An antibody Fv against a Rokubacteria cupin domain

The target is a cupin type-2 domain-containing protein from unclassified Candidatus Rokubacteria, possibly one domain of a longer chain. The site spans several strands and their neighbouring loops.

Target sequence: MKGVDIKVMSTIELAPDMPGHQLRIRTITFEPGGKVGVHSHKDRPAFAYIREGMLTELRDGGYVKQYKPGDVLTESRDVTHSAENRGKSKLVIVGVDVIKKP

Starting heavy and light variable domains: VH: EVQLVESGGGLVQPGGSLRLSCAASGFTISNKAMSWVRQAPGKGLEWVSLIQKDGNTIYADSVKGRFIISRDNSKNTLYLQMNSLRAEDTAVYYCARLELPFYFDVWGQGTTVTVSS VL: DIQLTQSPSFLSASVGDRVTITCRASQGGGLDVAWYQQKPGKAPKLLIYGNDKLASGVPSRFSGSGSGTEFKLTISSLQPEDFATYYCQQFDLNGRVTFGQGTRLEIK

Predicted starting complex, target first:
Amino acid sequence: MKGVDIKVMSTIELAPDMPGHQLRIRTITFEPGGKVGVHSHKDRPAFAYIREGMLTELRDGGYVKQYKPGDVLTESRDVTHSAENRGKSKLVIVGVDVIKKP
Amino acid sequence: EVQLVESGGGLVQPGGSLRLSCAASGFTISNKAMSWVRQAPGKGLEWVSLIQKDGNTIYADSVKGRFIISRDNSKNTLYLQMNSLRAEDTAVYYCARLELPFYFDVWGQGTTVTVSS
Amino acid sequence: DIQLTQSPSFLSASVGDRVTITCRASQGGGLDVAWYQQKPGKAPKLLIYGNDKLASGVPSRFSGSGSGTEFKLTISSLQPEDFATYYCQQFDLNGRVTFGQGTRLEIK
Repeated sequence: MKGVDIKVMSTIELAPDMPGHQLRIRTITFEPGGKVGVHSHKDRPAFAYIREGMLTELRDGGYVKQYKPGDVLTESRDVTHSAENRGKSKLVIVGVDVIKKP
Repeated sequence: EVQLVESGGGLVQPGGSLRLSCAASGFTISNKAMSWVRQAPGKGLEWVSLIQKDGNTIYADSVKGRFIISRDNSKNTLYLQMNSLRAEDTAVYYCARLELPFYFDVWGQGTTVTVSS
Repeated sequence: DIQLTQSPSFLSASVGDRVTITCRASQGGGLDVAWYQQKPGKAPKLLIYGNDKLASGVPSRFSGSGSGTEFKLTISSLQPEDFATYYCQQFDLNGRVTFGQGTRLEIK
């Protein structure tokens, strides 16, 4: 990840229903040109809400998508994608995901 | 191993039609975007068409309205229906698989289409 | 529409030479560039993707660079098997694809 800052804001334990898992909420900030490379959500379903700026997504299946403030990316288990800030100002995302604890 | 094999090329008169096939093996074609790219004799590569995972299609201006990209997921096969063929459509036609971050990682060997009277 | 112009269109060089091929986009806003090698009678083969990332199995003498509207493919020490035609390729934000016109590289 280049030009990307991540701040974990809170977590919720999902035991006993999903032992070893947490629901996590993060703020993800992309500087102009910031980029998260190709990754899969197969084991980490998520939502990403655009709070500020514009996100450009390349999604497996041949899709180029742009997202503006108020938009939500649905990152289901079948999603593989990359994300970048092609704009001139910072991009701020609120991400919620289900993770397996370390 | 991943492979793409084109077929269906041949000699056809101007105004005629031809359907190209591209058989995929080693992956499921409906999970990927797929493309046709052509190369006229002695010339460079020219993109023709792309079909996205959801079946949405994109065409180069030179073929729009004459060519139809499609696939049959039960046969794991990509198609290019070429109608109203012109001499300038003479080329080797390649199928190619799109991968992230948007490049063609697998190409077939090509099939030759000659449009001539 | 984005046009990709390669320079030079033709290059003759000796084994061991350092070779650079330039790909210039007519406008900004395109996605990252890929580079392909094509030998006579063969399908193109991927060399570089994402402007500068080496494809699996490609020798380390190949490298890519560039951003914006100018991109380069470099061969650090030319080998006899590098005789081929080289193409750059870019997607736009609407999913349309453009190739450069090609650079034919001959070994002296």

Binder residues carry H: for heavy or L: for light, target residues have no prefix, and numbering is sequential along each chain. All structures and outcomes here are predictions, and real binding may differ.

At the start, heavy CDR2 lies along G61, G62 and Y63, heavy CDR3 covers a patch around V38, L58 and V64, and light CDR1 meets K35 and R86. This design is the current lead against which the first variant is judged.

H:D54N/L:G29Y/L:L93I is predicted to be helpful and becomes the current lead. In light CDR1, the new tyrosine rests against P32 and G33, where glycine offered only a backbone hydrogen bond to R86. L:I93 in light CDR3 settles onto Q66, which leucine only grazed, and H:N54 keeps the backbone hydrogen bond to Y63 while losing a second one. Added packing plausibly outweighs the lost polar contacts, including the H:K32 salt bridge to D60, but no swap is tested alone.

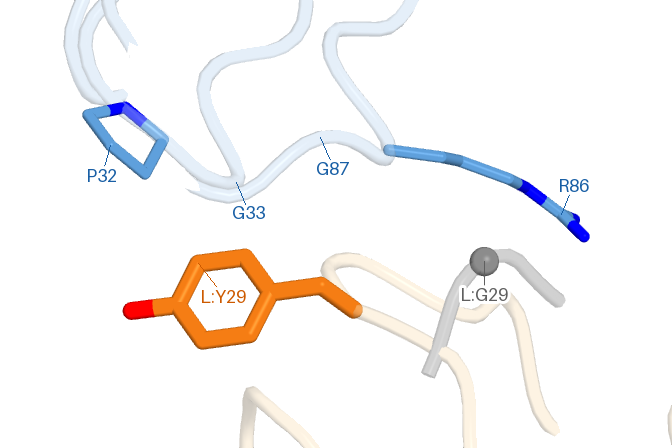
L:G29Y near P32, G33, R86 and G87, with the old side chain gray and overlaid on the new pose, the new one orange and target residues blue. Dashes in these pictures mark polar contacts in a single prediction; the text follows the consensus of the predictions, so the two can differ.

L:Y29F/L:G30I/L:I93E is predicted to be harmless but no real gain, so the lead stays. Phenylalanine still covers P32 and G33 and also touches R86 and G87, suggesting that the ring matters more than the hydroxyl. L:I30 finds no stable partner, while L:E93 packs against Q66 and R86 and forms a backbone hydrogen bond with Q66.

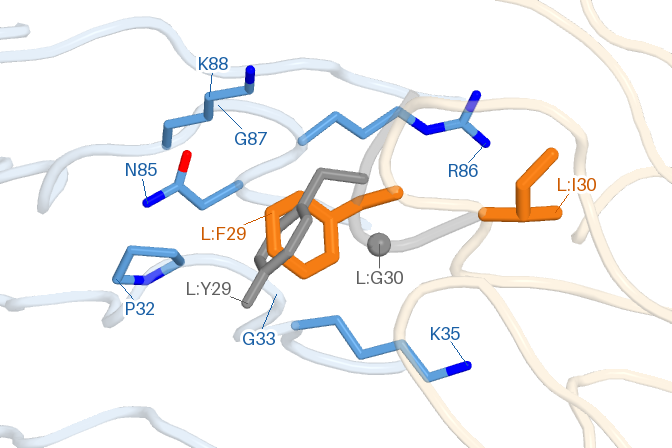
L:Y29F/L:G30I near P32, G33, R86 and G87.

H:N54D/H:F102Y/L:Y29G gives a much poorer predicted binder. Two swaps restore starting residues: H:D54 regains its second bond to Y63, and L:G29 gives up P32 and G33 for a backbone bond to R86. In heavy CDR3, H:Y102 keeps its packing and adds L58 and hydrogen bonds to the R59 and Y63 backbone. Losing the ring at L:29 is a likely cost, though a hydroxyl in a hydrophobic patch could also hurt.

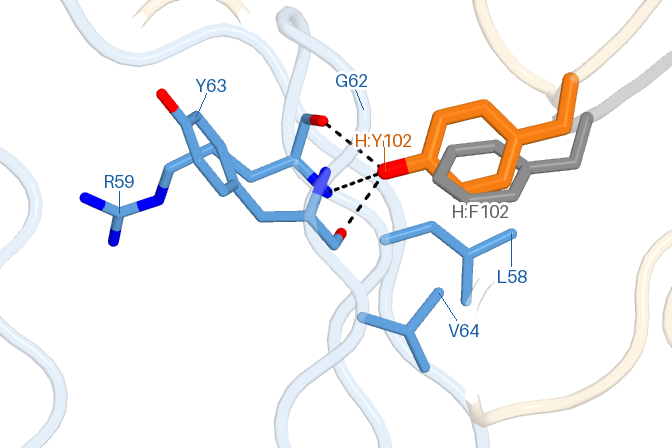
H:F102Y with L58, R59, G62, Y63 and V64.

H:K53N/L:D52E is predicted to be harmful. H:N53 preserves the backbone pairing with G61 and adds a hydrogen bond to Y63, and L:E52 in light CDR2 keeps the salt bridge to K2. L:L31 loses a backbone bond to K35, but overall the contacts do not explain the decline.

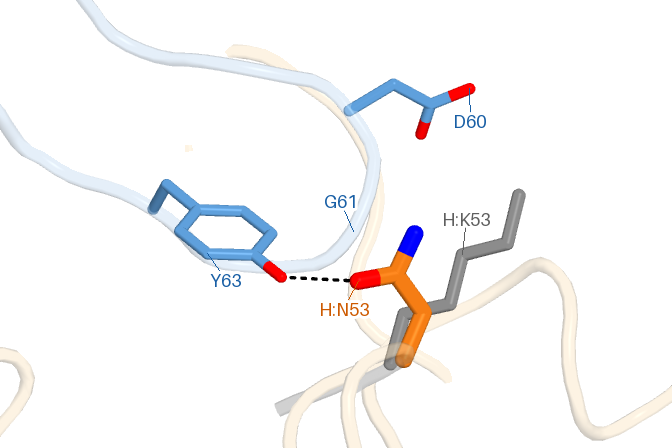
H:K53N beside D60, G61 and Y63.

With H:N54D/H:L100V/L:G95K, the design is a poorer predicted binder. H:L100 in heavy CDR3 spans V38, L58, R59, D60, T80 and H81, whereas the shorter valine misses R59, T80 and H81, probably underfilling the space. H:D54 contacts Y63 as before and L:K95 gains packing against V64, but L:Y29 slips off P32 and G33.

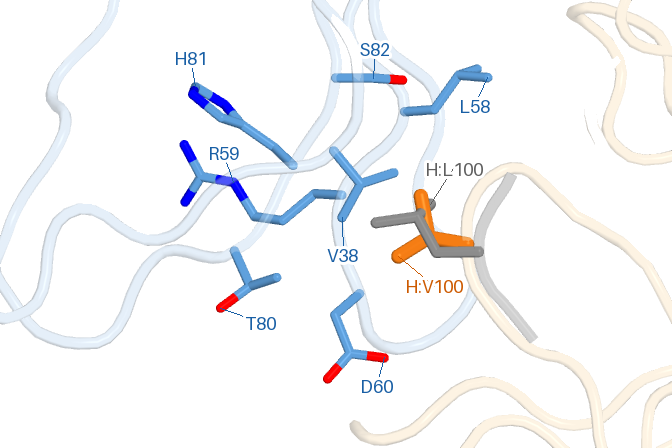
H:L100V among V38, L58, R59, D60, T80 and H81.

H:A33K/L:F91H is predicted to be very harmful. The complex can no longer be placed reliably, so only the old contacts offer clues. H:A33 in heavy CDR1 sits at the fringe of G61 and G62, perhaps with little room for lysine. L:F91 in light CDR3 leans on L58, V64 and R86, a largely nonpolar surface that may suit histidine less well.

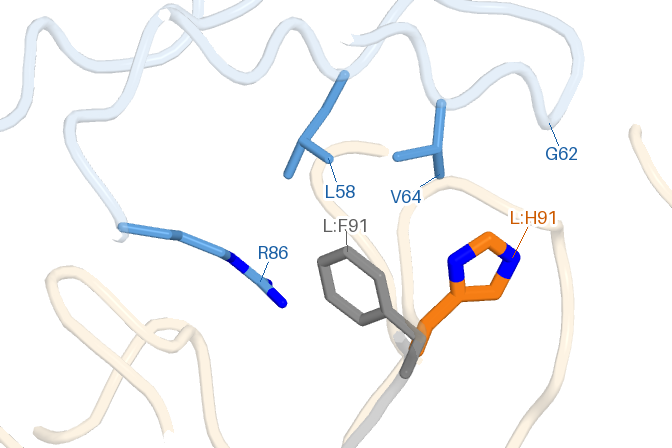
L:F91H overlaid on the earlier pose, with L58, G62, V64 and R86.

L:G28A/L:N51D/L:G95P makes a better predicted binder and is carried forward as the current lead. L:N51 only brushed K35, but aspartate supplies the opposite charge and forms a salt bridge. L:P95 packs against V64, which glycine hardly reached, and L:I93 joins it there. L:A28 just skims R86. Replacing two glycines may also steady the loops, so the charge pair cannot take sole credit.

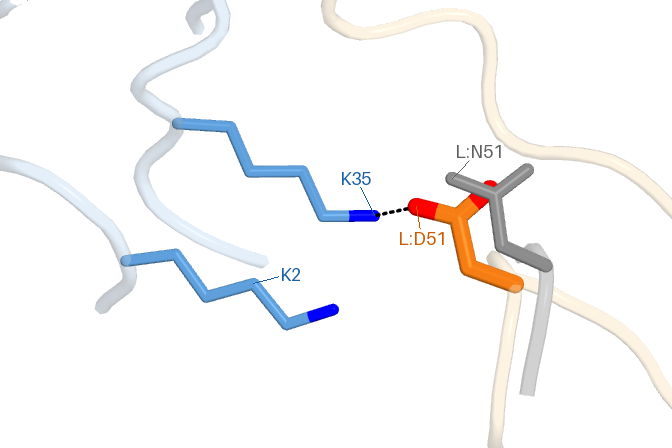
L:N51D with K2 and K35.

L:G30T/L:V97S is predicted to be helpful, and this variant takes over as the current lead. Neither position holds a lasting target contact before or after. Elsewhere, L:D32 gains a salt bridge to R86, while L:F91 leaves L58 and V64 and H:L100 leaves D60. The benefit may be indirect, through the shape of the light-chain loops.

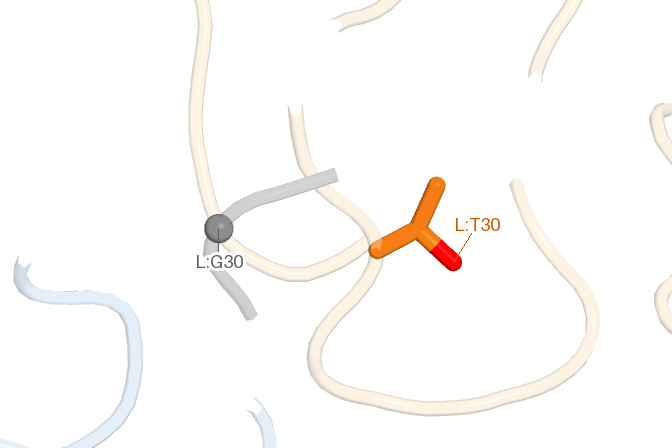
L:G30T, with the old binder overlaid on the new pose and no target residue near enough to draw.

H:P101I/H:F102M/L:Y29D yields a far poorer predicted binder. In the current lead, L:Y29 lies across P32, G33, R86, G87 and K88; aspartate retains only a backbone bond to R86. L:L31 also comes off G33 and E84, and L:D32 loses its bridge to R86. In heavy CDR3, H:I101 trades V38 for L58 and H:M102 loses Y63, so either chain could be responsible.

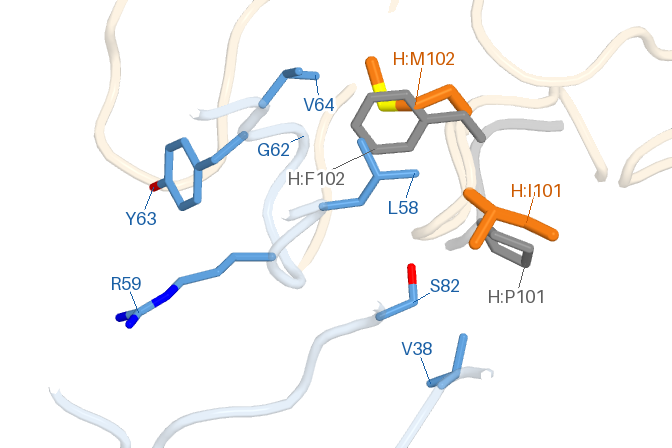
H:P101I/H:F102M with V38, L58, G62, Y63 and V64.

H:K53N/L:Y29D is predicted to be strongly harmful. H:N53 again keeps G61 and bonds to Y63, while L:D29 sheds the tyrosine's packing, with the same losses at L:L31 and L:D32. Since this happens with the heavy CDR3 sequence intact, the ring seems to help seat light CDR1. A negative charge appears no substitute, despite the basic residues nearby.

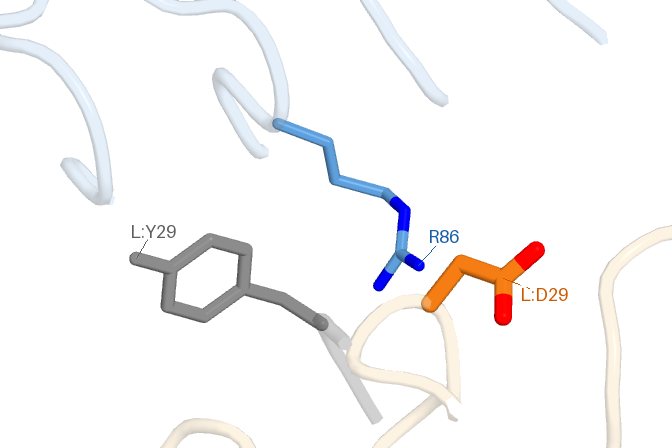
L:Y29D near R86, with the old binder overlaid on the new pose.

L:L31I/L:F91Y is a poorer predicted binder than the current lead. Isoleucine keeps G33, E84 and R86 and adds K35, and tyrosine keeps the backbone bond to R86. However, the L:D32 bridge to R86 disappears and H:L100 loses T80, suggesting that even conservative swaps here disturb the fit.

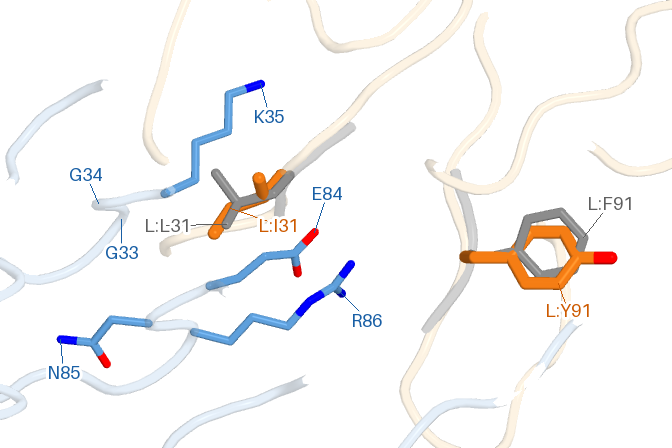
L:L31I/L:F91Y with G33, K35, E84 and R86.

The predicted effect of H:L98F/H:L100S/L:F91D is severely harmful. No dependable binding geometry emerges. Serine is too small and polar to reproduce the five-residue patch covered by H:L100, phenylalanine adds bulk where H:L98 only grazed G62, and aspartate replaces the ring of L:F91, whose contact was a backbone bond to R86. Any of these could contribute.

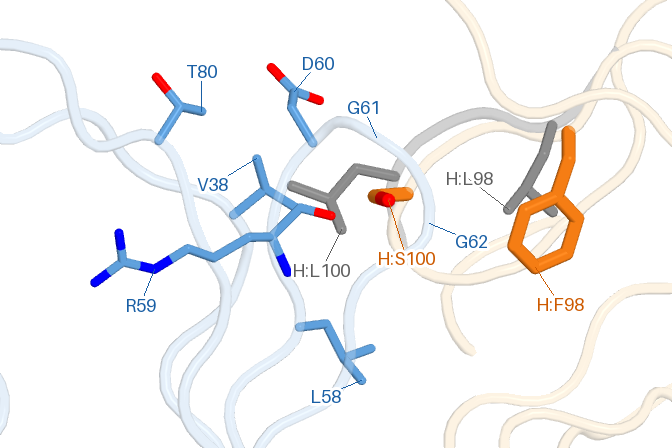
H:L98F/H:L100S overlaid on the earlier pose, with V38, L58, R59, G62 and T80.

L:Y29G/L:P95S produces a much poorer predicted binder. Glycine makes no persistent contact where tyrosine covered five residues, and L:L31 again leaves G33 and E84. L:S95 exchanges packing against V64 for a hydrogen bond to the G62 backbone. Both swaps remove nonpolar surface, which one new bond apparently cannot repay.

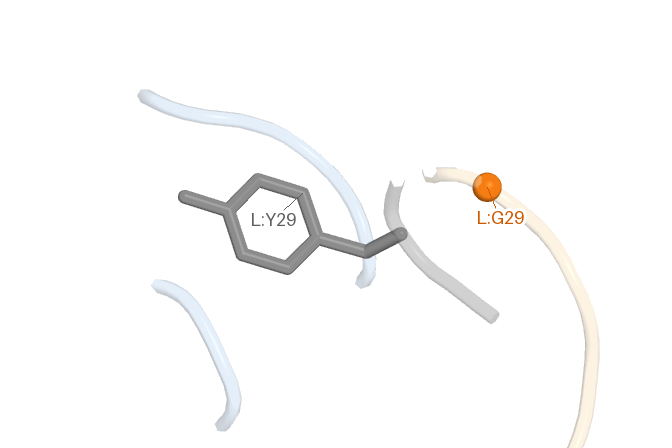
L:Y29G, with the old binder overlaid on the new pose and no target residue within drawing range.

H:K53R/H:L100A/L:P95L is predicted to be very harmful. Alanine touches only D60, abandoning V38, L58, R59, T80 and H81. H:R53 adds a bond to the D60 backbone and packing against Y63, and L:L95 still meets V64. As with valine, the shortened side chain at H:100 is the likeliest cause.

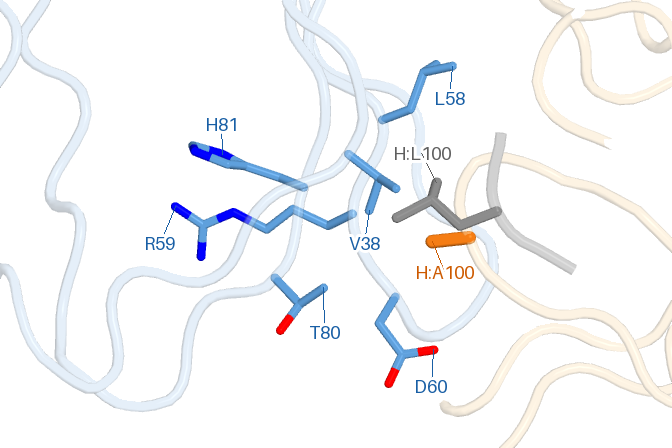
H:L100A with V38, L58, R59, D60, T80 and H81.

H:L98E/H:F102I leaves a far poorer predicted binder. Its position on the target is too uncertain to read contacts from. Isoleucine may fit badly where the flat ring of H:F102 covered L58, G62, Y63 and V64. Glutamate at H:98, near G62, also adds charge to a loop whose H:E99 already sits close to the acidic D60.

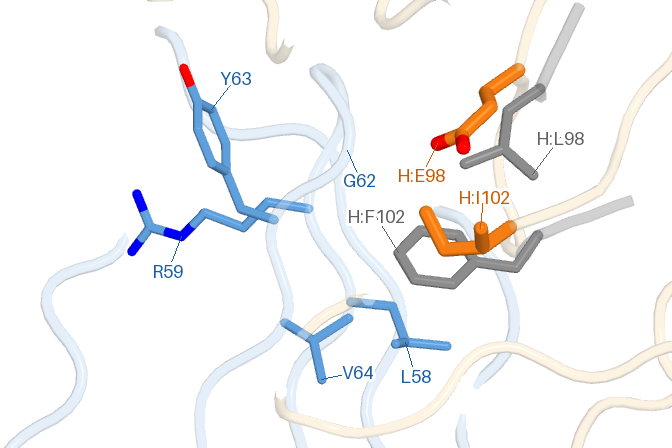
H:L98E/H:F102I with L58, R59, G62, Y63 and V64.

H:A33S/L:L31T/L:F91D is predicted to be strongly harmful. Here too, no trustworthy complex is obtained. All three swaps put polar groups in place of nonpolar ones: H:A33 bordered G61 and G62, L:L31 packed against G33, E84 and R86, and L:F91 bonded to R86 through the backbone. Every variant replacing L:F91 fares worse, though none changes it alone.

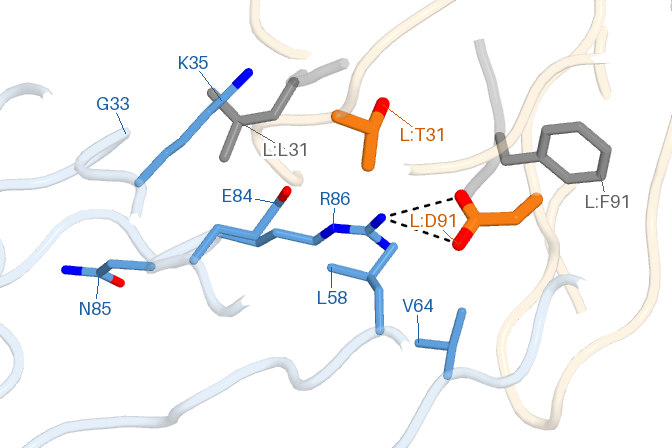
L:L31T/L:F91D overlaid on the earlier pose, with G33, K35, E84 and R86.

With H:F102R/L:D32G, the result is a much poorer predicted binder. Arginine bonds to the G62 and Y63 backbone but loses packing against Y63 and V64. Glycine erases both L:D32 salt bridges, to K35 and R86, and L:Y29 drifts from P32 and G33. Relieving the repulsion between L:D32 and E84 does not appear to compensate.

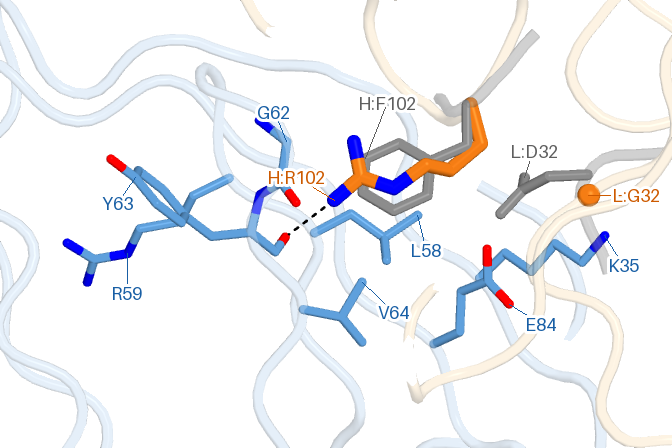
H:F102R/L:D32G with K35, L58, G62, Y63, V64 and E84.

The best design overall carries H:D54N/L:G28A/L:G29Y/L:G30T/L:N51D/L:L93I/L:G95P/L:V97S. It is a far better predicted binder than the start, with a confidently modelled interface.

Its sequences: VH: EVQLVESGGGLVQPGGSLRLSCAASGFTISNKAMSWVRQAPGKGLEWVSLIQKNGNTIYADSVKGRFIISRDNSKNTLYLQMNSLRAEDTAVYYCARLELPFYFDVWGQGTTVTVSS VL: DIQLTQSPSFLSASVGDRVTITCRASQAYTLDVAWYQQKPGKAPKLLIYGDDKLASGVPSRFSGSGSGTEFKLTISSLQPEDFATYYCQQFDINPRSTFGQGTRLEIK

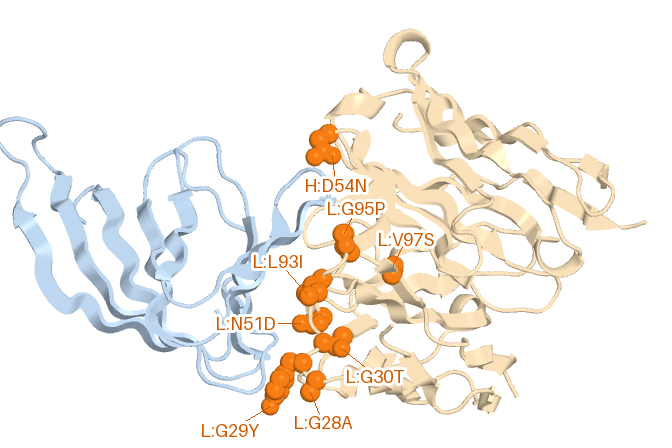
The whole final complex, target pale blue and binder pale orange, with side chains that differ from the start as orange spheres.

For this target, the predictions favor hydrophobic side chains of the right shape: leucine at H:100 against V38, L58, T80 and H81, phenylalanine at H:102 over L58, Y63 and V64, and an aromatic ring at L:29 across P32, G33 and the R86 loop. They also favor keeping L:L31 and L:F91, with L:P95 against V64 and H:Q52, H:K53 and H:N54 hydrogen bonding along G61 to Y63. Acidic residues suit L:32, facing K35 and R86, and L:51, facing K35. Because the swaps came in groups, these preferences are inferred, but the predictions argue against shrinking H:L100, putting glycine or aspartate at L:29, making L:91 polar, and trading broad packing for extra hydrogen bonds.